The target, an HTH gntR-type domain-containing protein from Streptosporangiales: MIDRESYTPVHQQVADILRARIDQGELAPGEKLASEGRLAQEFEVGRDTIRDAIAVLRAEGRIVTERRVGSWVREPRQLVPVDVVGPARVTAHIPSPEERRRLGVGQGVAVLRVEREGQEPMLLAGDRAVLVIPGA

The starting design, a 64-residue minibinder: QKKKKRIRLFVEEGFDITLDITEKEDGSYDLDPEITDENGNILDYDLIEEYYDNGILHIRFIAV

Co-folded model of the target and the binder:
């Protein structure tokens, strides 16, 4: 349900609803999303709002988009735990198209660079990496 | 025994995030983010979205 009086932007509210559908399995991995026009009609919002919502989900690694073809729920990938022991620096950015192809990451997926003292830097796809930090 | 924290980072196109992870004196870990644009300018960021899903803490930064 979209609440236009909320501080939460409408596109974020749409993204939250679609995220719940994906996480609850109502939209299955590999499933093609309805067109932007259909989604705009369903939520009673403009197409730009739907595009913005899809961009949020794409940045989260939940949606993949093929330009001029459509968007799909991304199939689950095995998450890769990365233990962080001691001081570390993690840098994250969206890669250039050339870097993306070399690393095999999807559009909108960040690349993480993990630097730990005394170790070679590690590059990880942001939709697969889970930083594991020890508790006290 | 304390639980390990499992964290996923999300970043939007056009921004770099640098997250410094340091151990505090009590053995816990401190997370110190800095957001920069493509030119290296340090930006203010809007709302850090923090939520748990399947035992993983999801953190997202949005530049203003």
């Amino acid at each position: 349900m979209i609440d236009r009086e909320s501080y939460t932007p409408v596109h974020q509210q749409v993204a939250d609803i679609l995220r719940a559908r994906i996480d609850q399995g109502e939209l299955a991995p590999g499933e093609k999303l309805a067109s932007e026009g259909r989604l705009a009609q369903e939520f009673e919002v403009g197409r730009d709002t739907i595009r913005d919502a899809i961009a949020v989900l794409r940045a989260e690694g939940r949606i993949v988009t093929e330009r001029r073809v459509g968007s799909w729920v991304r199939e689950p990938r095995q998450l890769v735990p990365v233990d962080v022991v001691g001081p570390a620096r993690v840098t994250a950015h969206i890669p250039s198209p050339e870097e993306r192809r070399r690393l095999g990451v999807g559009q909108g997926v960040a690349v993480l660079r993990v630097e730990r003292e005394g170790q070679e830097p590690m590059l990880l796809a942001g939709d697969r990496a889970v930083l594991v930090i020890p508790g006290a | 025994q304390k639980k390990k924290k499992r964290i996923r980072l999300f970043v939007e196109e056009g921004f770099d995030i640098t997250l410094d992870i340091t151990e505090k004196e009590d053995g816990s870990y401190d997370l110190d983010p800095e957001i920069t644009d493509e030119n290296g300018n340090i930006l203010d960021y809007d709302l850090i979205e923090e939520y748990y899903d399947n035992g993983i803490l999801h953190i997202r930064f949005i530049a203003v």

The site is mostly exposed β-strand edges. In the binder's first strand, Lys5 and Ile7 make backbone hydrogen bonds with target Ile133 and Leu131. In its second, Ile17, Leu19 and Ile21 pair with target Ala92, Val90 and Ala88. Nothing here is measured: all structures and effects on binding are model predictions.

Each candidate is built on and compared with the baseline, meaning the best design so far.

## Candidate 1

Glu12 to Asp is likely to be very detrimental to binding. Binder Glu12, in a loop, only grazes target Ile94, yet shortening it leaves no reliably modelled complex. That faint contact doesn't explain the loss.

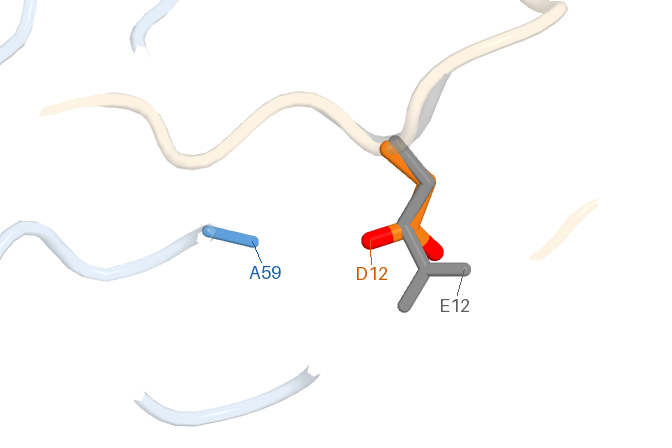
Glu12 to Asp overlaid on the baseline pose near target Ala59, with the old side chain gray, the new one orange and the target blue. The close-ups each come from a single predicted structure, whose polar contacts are dashed; the text counts only contacts that most of the models share.

## Candidate 2

With Asp20 to Tyr and Tyr29 to Phe, we'd expect much weaker binding. Binder Asp20 forms a salt bridge with target Arg89, while Tyr29 hydrogen-bonds to the backbone of target Gly86. The mutations remove both charge and hydroxyl, but the new pose is uncertain and neither can be blamed alone.

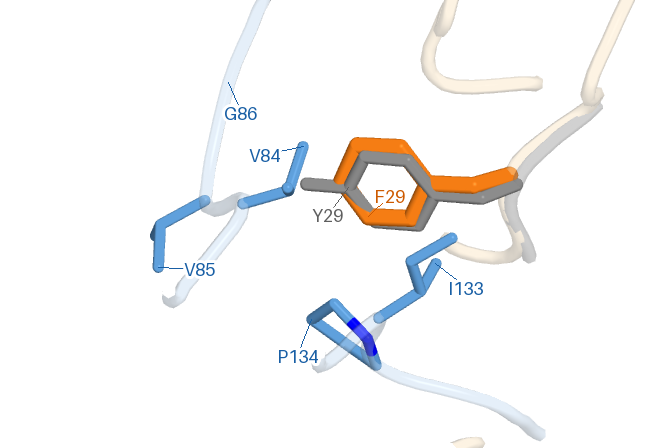
Tyr29 to Phe beside target Gly86, Ile133 and Pro134.

## Candidate 3

The predicted verdict on Arg6 to Asp with Glu13 to Leu: much worse binding. Binder Arg6 rests on target Val130, and Glu13 on target Ile94. Asp has less reach and Leu is branched and uncharged, so either might disturb the fit, though the new contacts are unresolved.

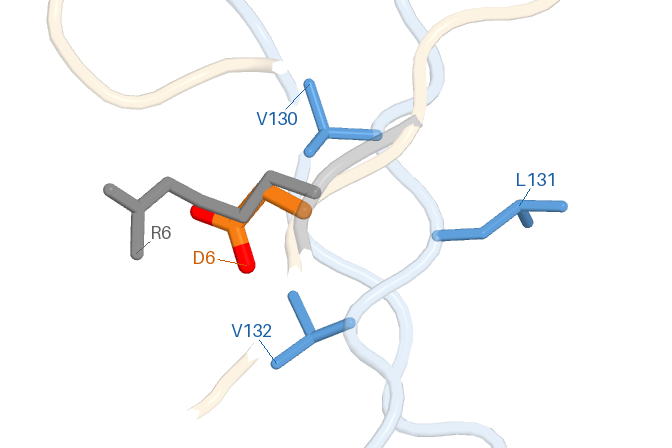
Arg6 to Asp near target Val130, Leu131 and Val132.

## Candidate 4

Glu13 to Tyr with Asp20 to Glu is predicted to reduce affinity sharply. One puts a ring where the binder meets target Ile94, and the other lengthens the acid paired with target Arg89. Keeping that charge isn't enough here to give a dependable pose.

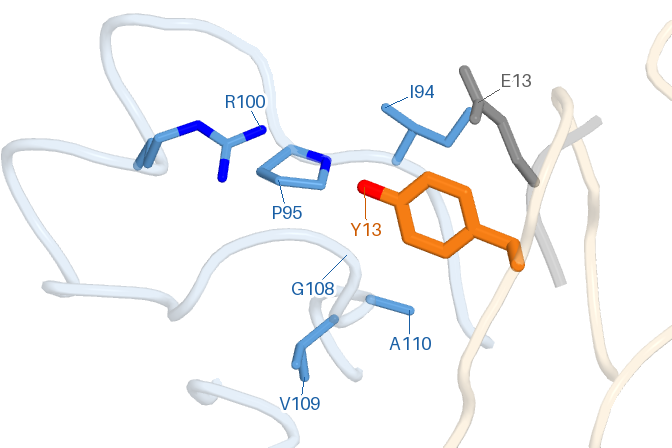
Glu13 to Tyr among target Ile94, Arg100 and Gly108.

## Candidate 5

Ile21 to Leu is likely detrimental to binding. Binder Ile21 nestles among target Val84, Ala88 and Ile133, whereas the Leu variant can't be placed with confidence. Both residues are hydrophobic and the same size, which suggests that shape matters here.

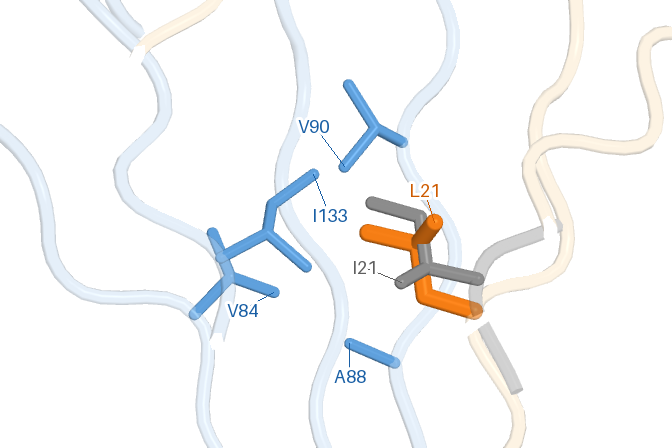
Ile21 to Leu among target Val84, Ala88, Val90 and Ile133.

## Candidate 6

For Asp20 to Thr, we'd expect binding on par with the baseline. The salt bridge goes, and Thr only brushes target Ala88 and Arg89. Meanwhile, binder Arg8 gains a hydrogen bond to the backbone of target Gly126, and binder Leu31 meets target Ile133. The bridge seems dispensable, or these gains offset it. The mutation isn't kept.

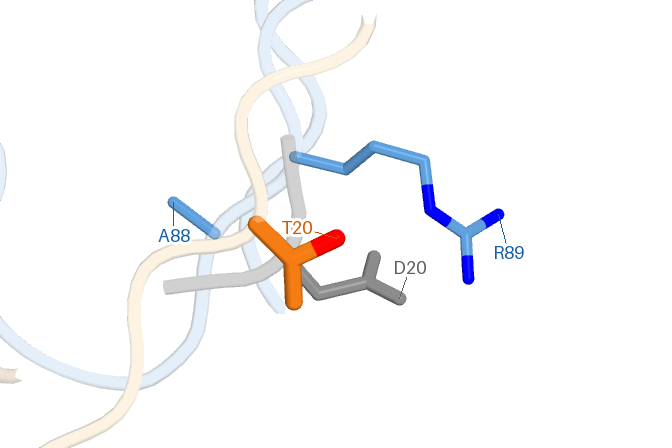
Asp20 to Thr beside target Ala88 and Arg89.

## Candidate 7

For Ile7 to Val with Ile21 to Val, the computed verdict is far poorer binding, with no convincing pose. The original residues pair with the backbone of target Leu131 and Ala88. Each mutation trims one carbon, which could loosen packing, but this pair alone can't show which matters.

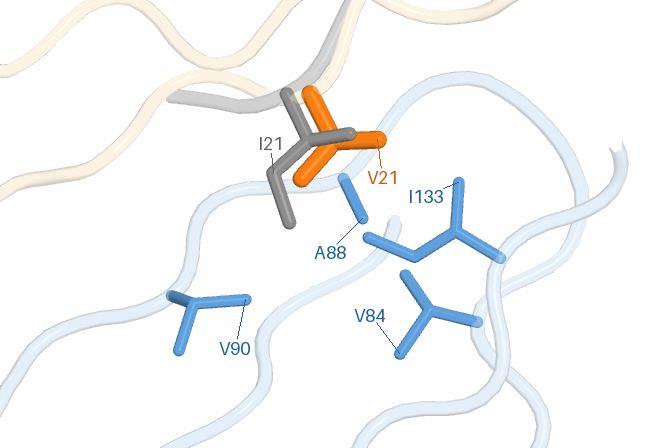
Ile21 to Val facing target Val84, Ala88, Val90 and Ile133.

## Candidate 8

Lys5 to Ser with Ile17 to Gln is predicted to cut affinity greatly. These binder positions bond to target Ile133 and Ala92 through the backbone. Ser and Gln could do so too, so the harm may come through strand stability or packing, but there is no trustworthy pose to check.

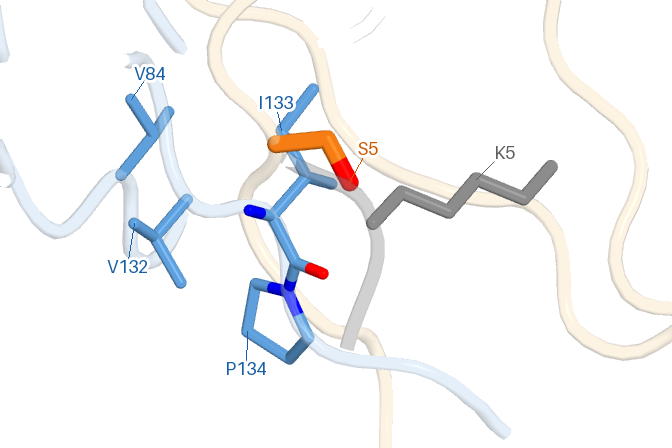
Lys5 to Ser overlaid on the baseline pose near target Val132, Ile133 and Pro134.

## Candidate 9

Lys2 to Arg with Lys5 to Met is likely very harmful to binding. Binder Lys2 lies against target Gly135, and Lys5 pairs with target Ile133. Arg keeps a positive charge while Met drops one. The variant's placement is uncertain, and the old contacts offer no clear cause.

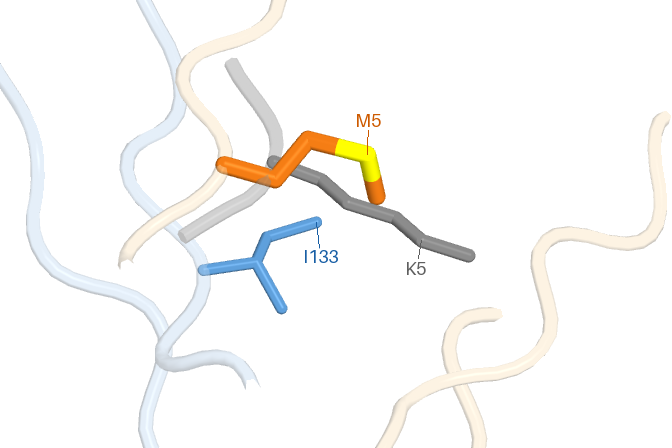
Lys5 to Met beside target Ile133.

## Candidate 10

For Ile7 to Val alone, we'd expect stronger binding than the baseline's. Val keeps the backbone bond to target Leu131 and now packs against target Ile133. Binder Lys3 gains a backbone bond with target Ala136, and binder Arg8 reaches target Leu79 and the Gly126 backbone. The smaller β-branched residue may let the strand seat better.

Val7 joins the baseline. The result also points to Ile21 to Val as the liability in candidate 7, at least alongside Val7.

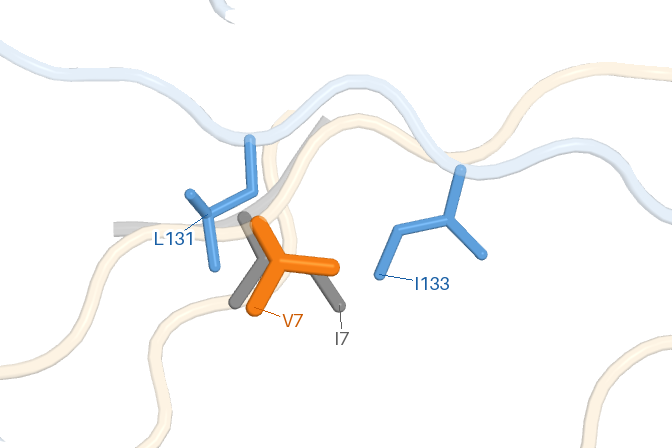
Ile7 to Val beside target Leu131 and Ile133.

## Candidate 11

The modelled verdict on Arg8 to Glu with Glu12 to Val: worse binding. Binder Arg8 packs against target Leu79 and Val130 and hydrogen-bonds to the backbone of Gly126 and Asp127. Glu cannot donate those bonds and retains little packing, while Val12 only skims target Ala59 and Ile94.

Binder Lys3 also loses its backbone bond, and binder Arg60 comes near the like-charged target Arg62. Losing Arg8 is a plausible cause, though not an isolated one.

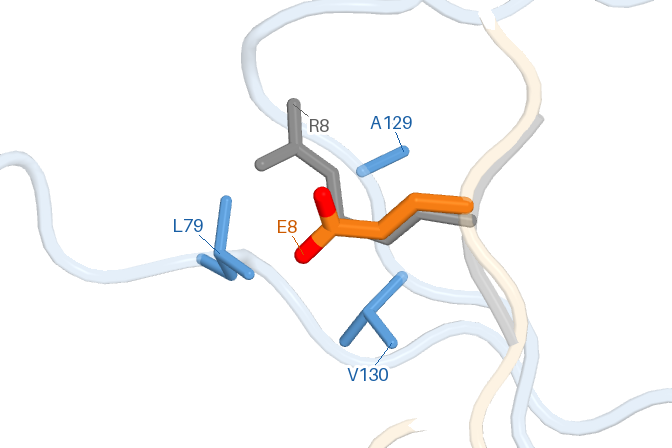
Arg8 to Glu near target Leu79, Ala129 and Val130, with the old binder overlaid on the new pose.

## Candidate 12

Arg8 to Gly with Ile21 to Thr is predicted to lower affinity severely, and no clear pose emerges. Gly removes the side chain that reaches target Gly126 and Asp127, while Thr brings a hydroxyl to the nonpolar patch at target Ala88 and Ile133. Either could be costly.

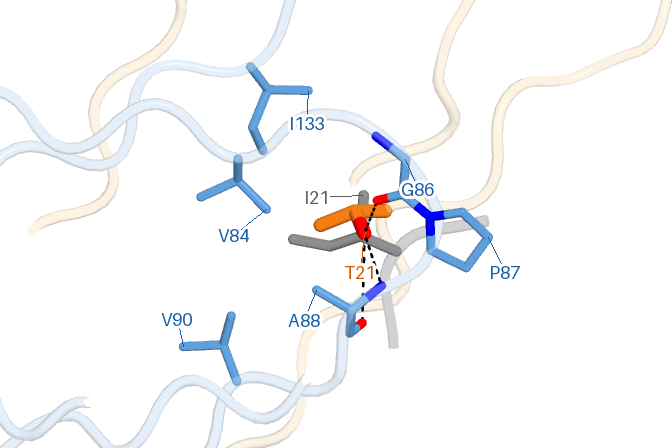
Ile21 to Thr among target Val84, Ala88, Val90 and Ile133.

## Candidate 13

Leu19 to Ser with Ile21 to Tyr is likely highly detrimental to binding. These positions pair the binder's second strand with target Val90 and Ala88. A small polar residue and a bulky ring may both suit this hydrophobic surface poorly, although the modelled complex is too uncertain to tell.

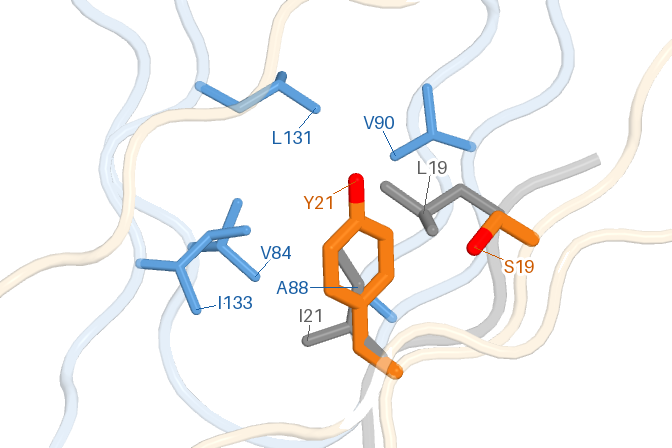
Ile21 to Tyr and Leu19 to Ser overlaid on the baseline pose near target Ala88, Val90, Leu131 and Ile133.

## Candidate 14

With Arg6 to Leu and Val11 to Ile, we'd expect far weaker binding. Binder Arg6 contacts target Val130, and Val11 sits against target Ala92 and His93. The more hydrophobic pair yields no reliable pose, perhaps through lost charge or crowding.

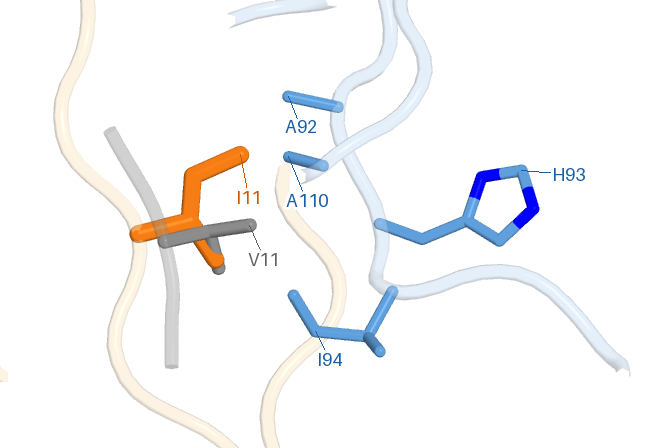
Val11 to Ile overlaid on the baseline pose near target Ala92, His93 and Ile94.

## Candidate 15

For Arg8 to Tyr with Glu13 to Gln, the predicted verdict is much poorer binding. Tyr is unlikely to reproduce arginine's bonds to target Gly126 and Asp127, and Gln neutralizes the acid beside target Ile94. The new contacts are unclear, and the effects can't be separated.

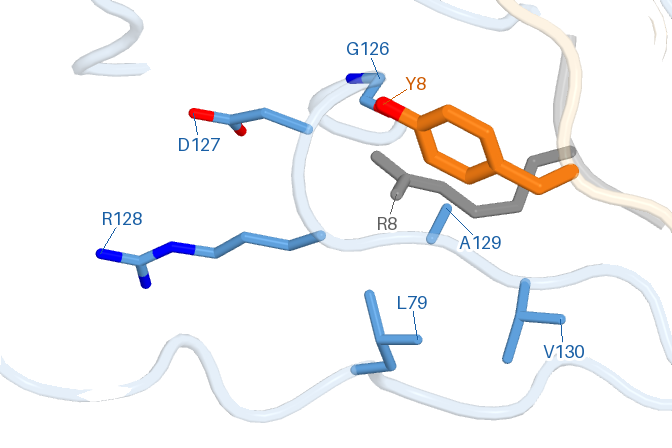
Arg8 to Tyr overlaid on the baseline pose near target Leu79, Gly126, Asp127 and Val130.

## Candidate 16

Lys4 to Tyr with Ile17 to His is predicted to reduce affinity steeply. Binder Lys4 lies across target Val132, and Ile17 pairs with target Ala92. Either ring might disrupt the strand pairing, but without a firm pose that is a guess.

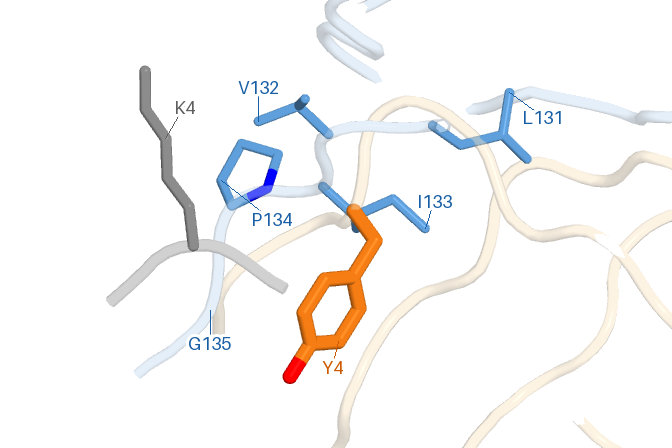
Lys4 to Tyr overlaid on the baseline pose near target Val132, Ile133 and Pro134.

## Candidate 17

Glu13 to Met is likely very damaging to binding. Met looks a natural partner for target Ile94, which Glu13 leans on, yet the binder no longer settles convincingly. The packing doesn't explain this, though the acid might support the binder's loop.

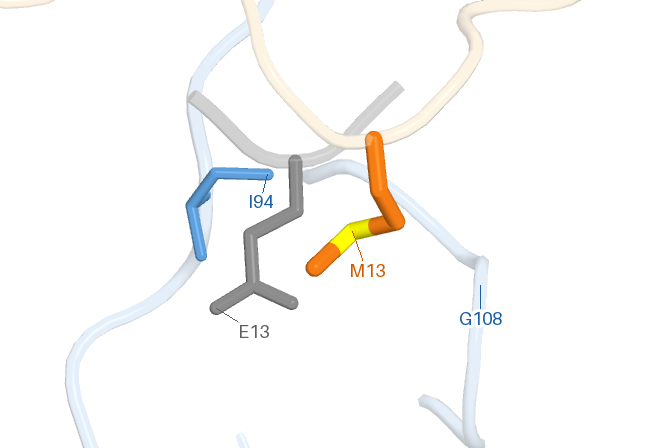
Glu13 to Met near target Ile94 and Gly108.

## Candidate 18

For Asp16 to Thr with Ile17 to Leu, we'd expect stronger binding. Like Asp, Thr lightly touches target Ala92 and His93, and it also grazes Thr91. Leu keeps the backbone bond to Ala92. Elsewhere, binder Leu9 gains packing against target Leu131, while binder Lys3 loses its bond to target Ala136.

Threonine's preference for strands or leucine's shape may improve the fit, but neither is tested alone. Both are kept.

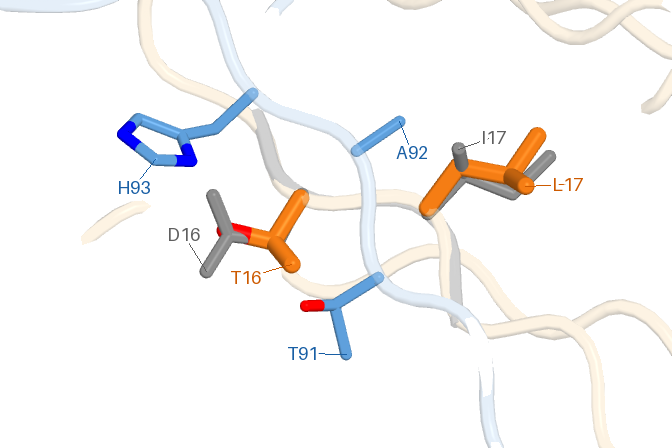
Ile17 to Leu and Asp16 to Thr near target Thr91, Ala92 and His93, with the old binder overlaid on the new pose.

## The resulting design

The best design overall carries Ile7 to Val, Asp16 to Thr and Ile17 to Leu: QKKKKRVRLFVEEGFTLTLDITEKEDGSYDLDPEITDENGNILDYDLIEEYYDNGILHIRFIAV

It is predicted to bind far better than the start, with a confidently modelled interface.

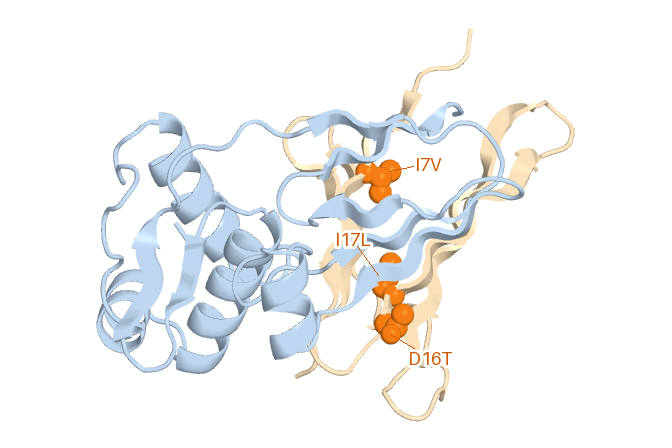
The whole final complex, with the target pale blue, the binder pale orange and the mutated side chains as orange spheres.

The predictions favor a binder that pairs with both target strand edges, through binder positions 5 and 7 on one side and 17, 19 and 21 on the other. Closely fitted aliphatic side chains support that pairing: Val7 and Ile21 against target Ile133, and Leu9 against target Val90, Leu112 and Leu131. Thr16 and Leu17 are favored as a pair.

Around this core, the predictions favor keeping binder Glu12 and Glu13 in the loop. Binder Arg8 and Tyr29 look useful as hydrogen-bond donors to the target backbone, though that evidence comes from double mutations. Position 20 accepts Asp or Thr, so its salt bridge appears optional. The changes to avoid, by these predictions, are reshaping Ile21, shortening Glu12 and making position 13 hydrophobic just because its target neighbor is.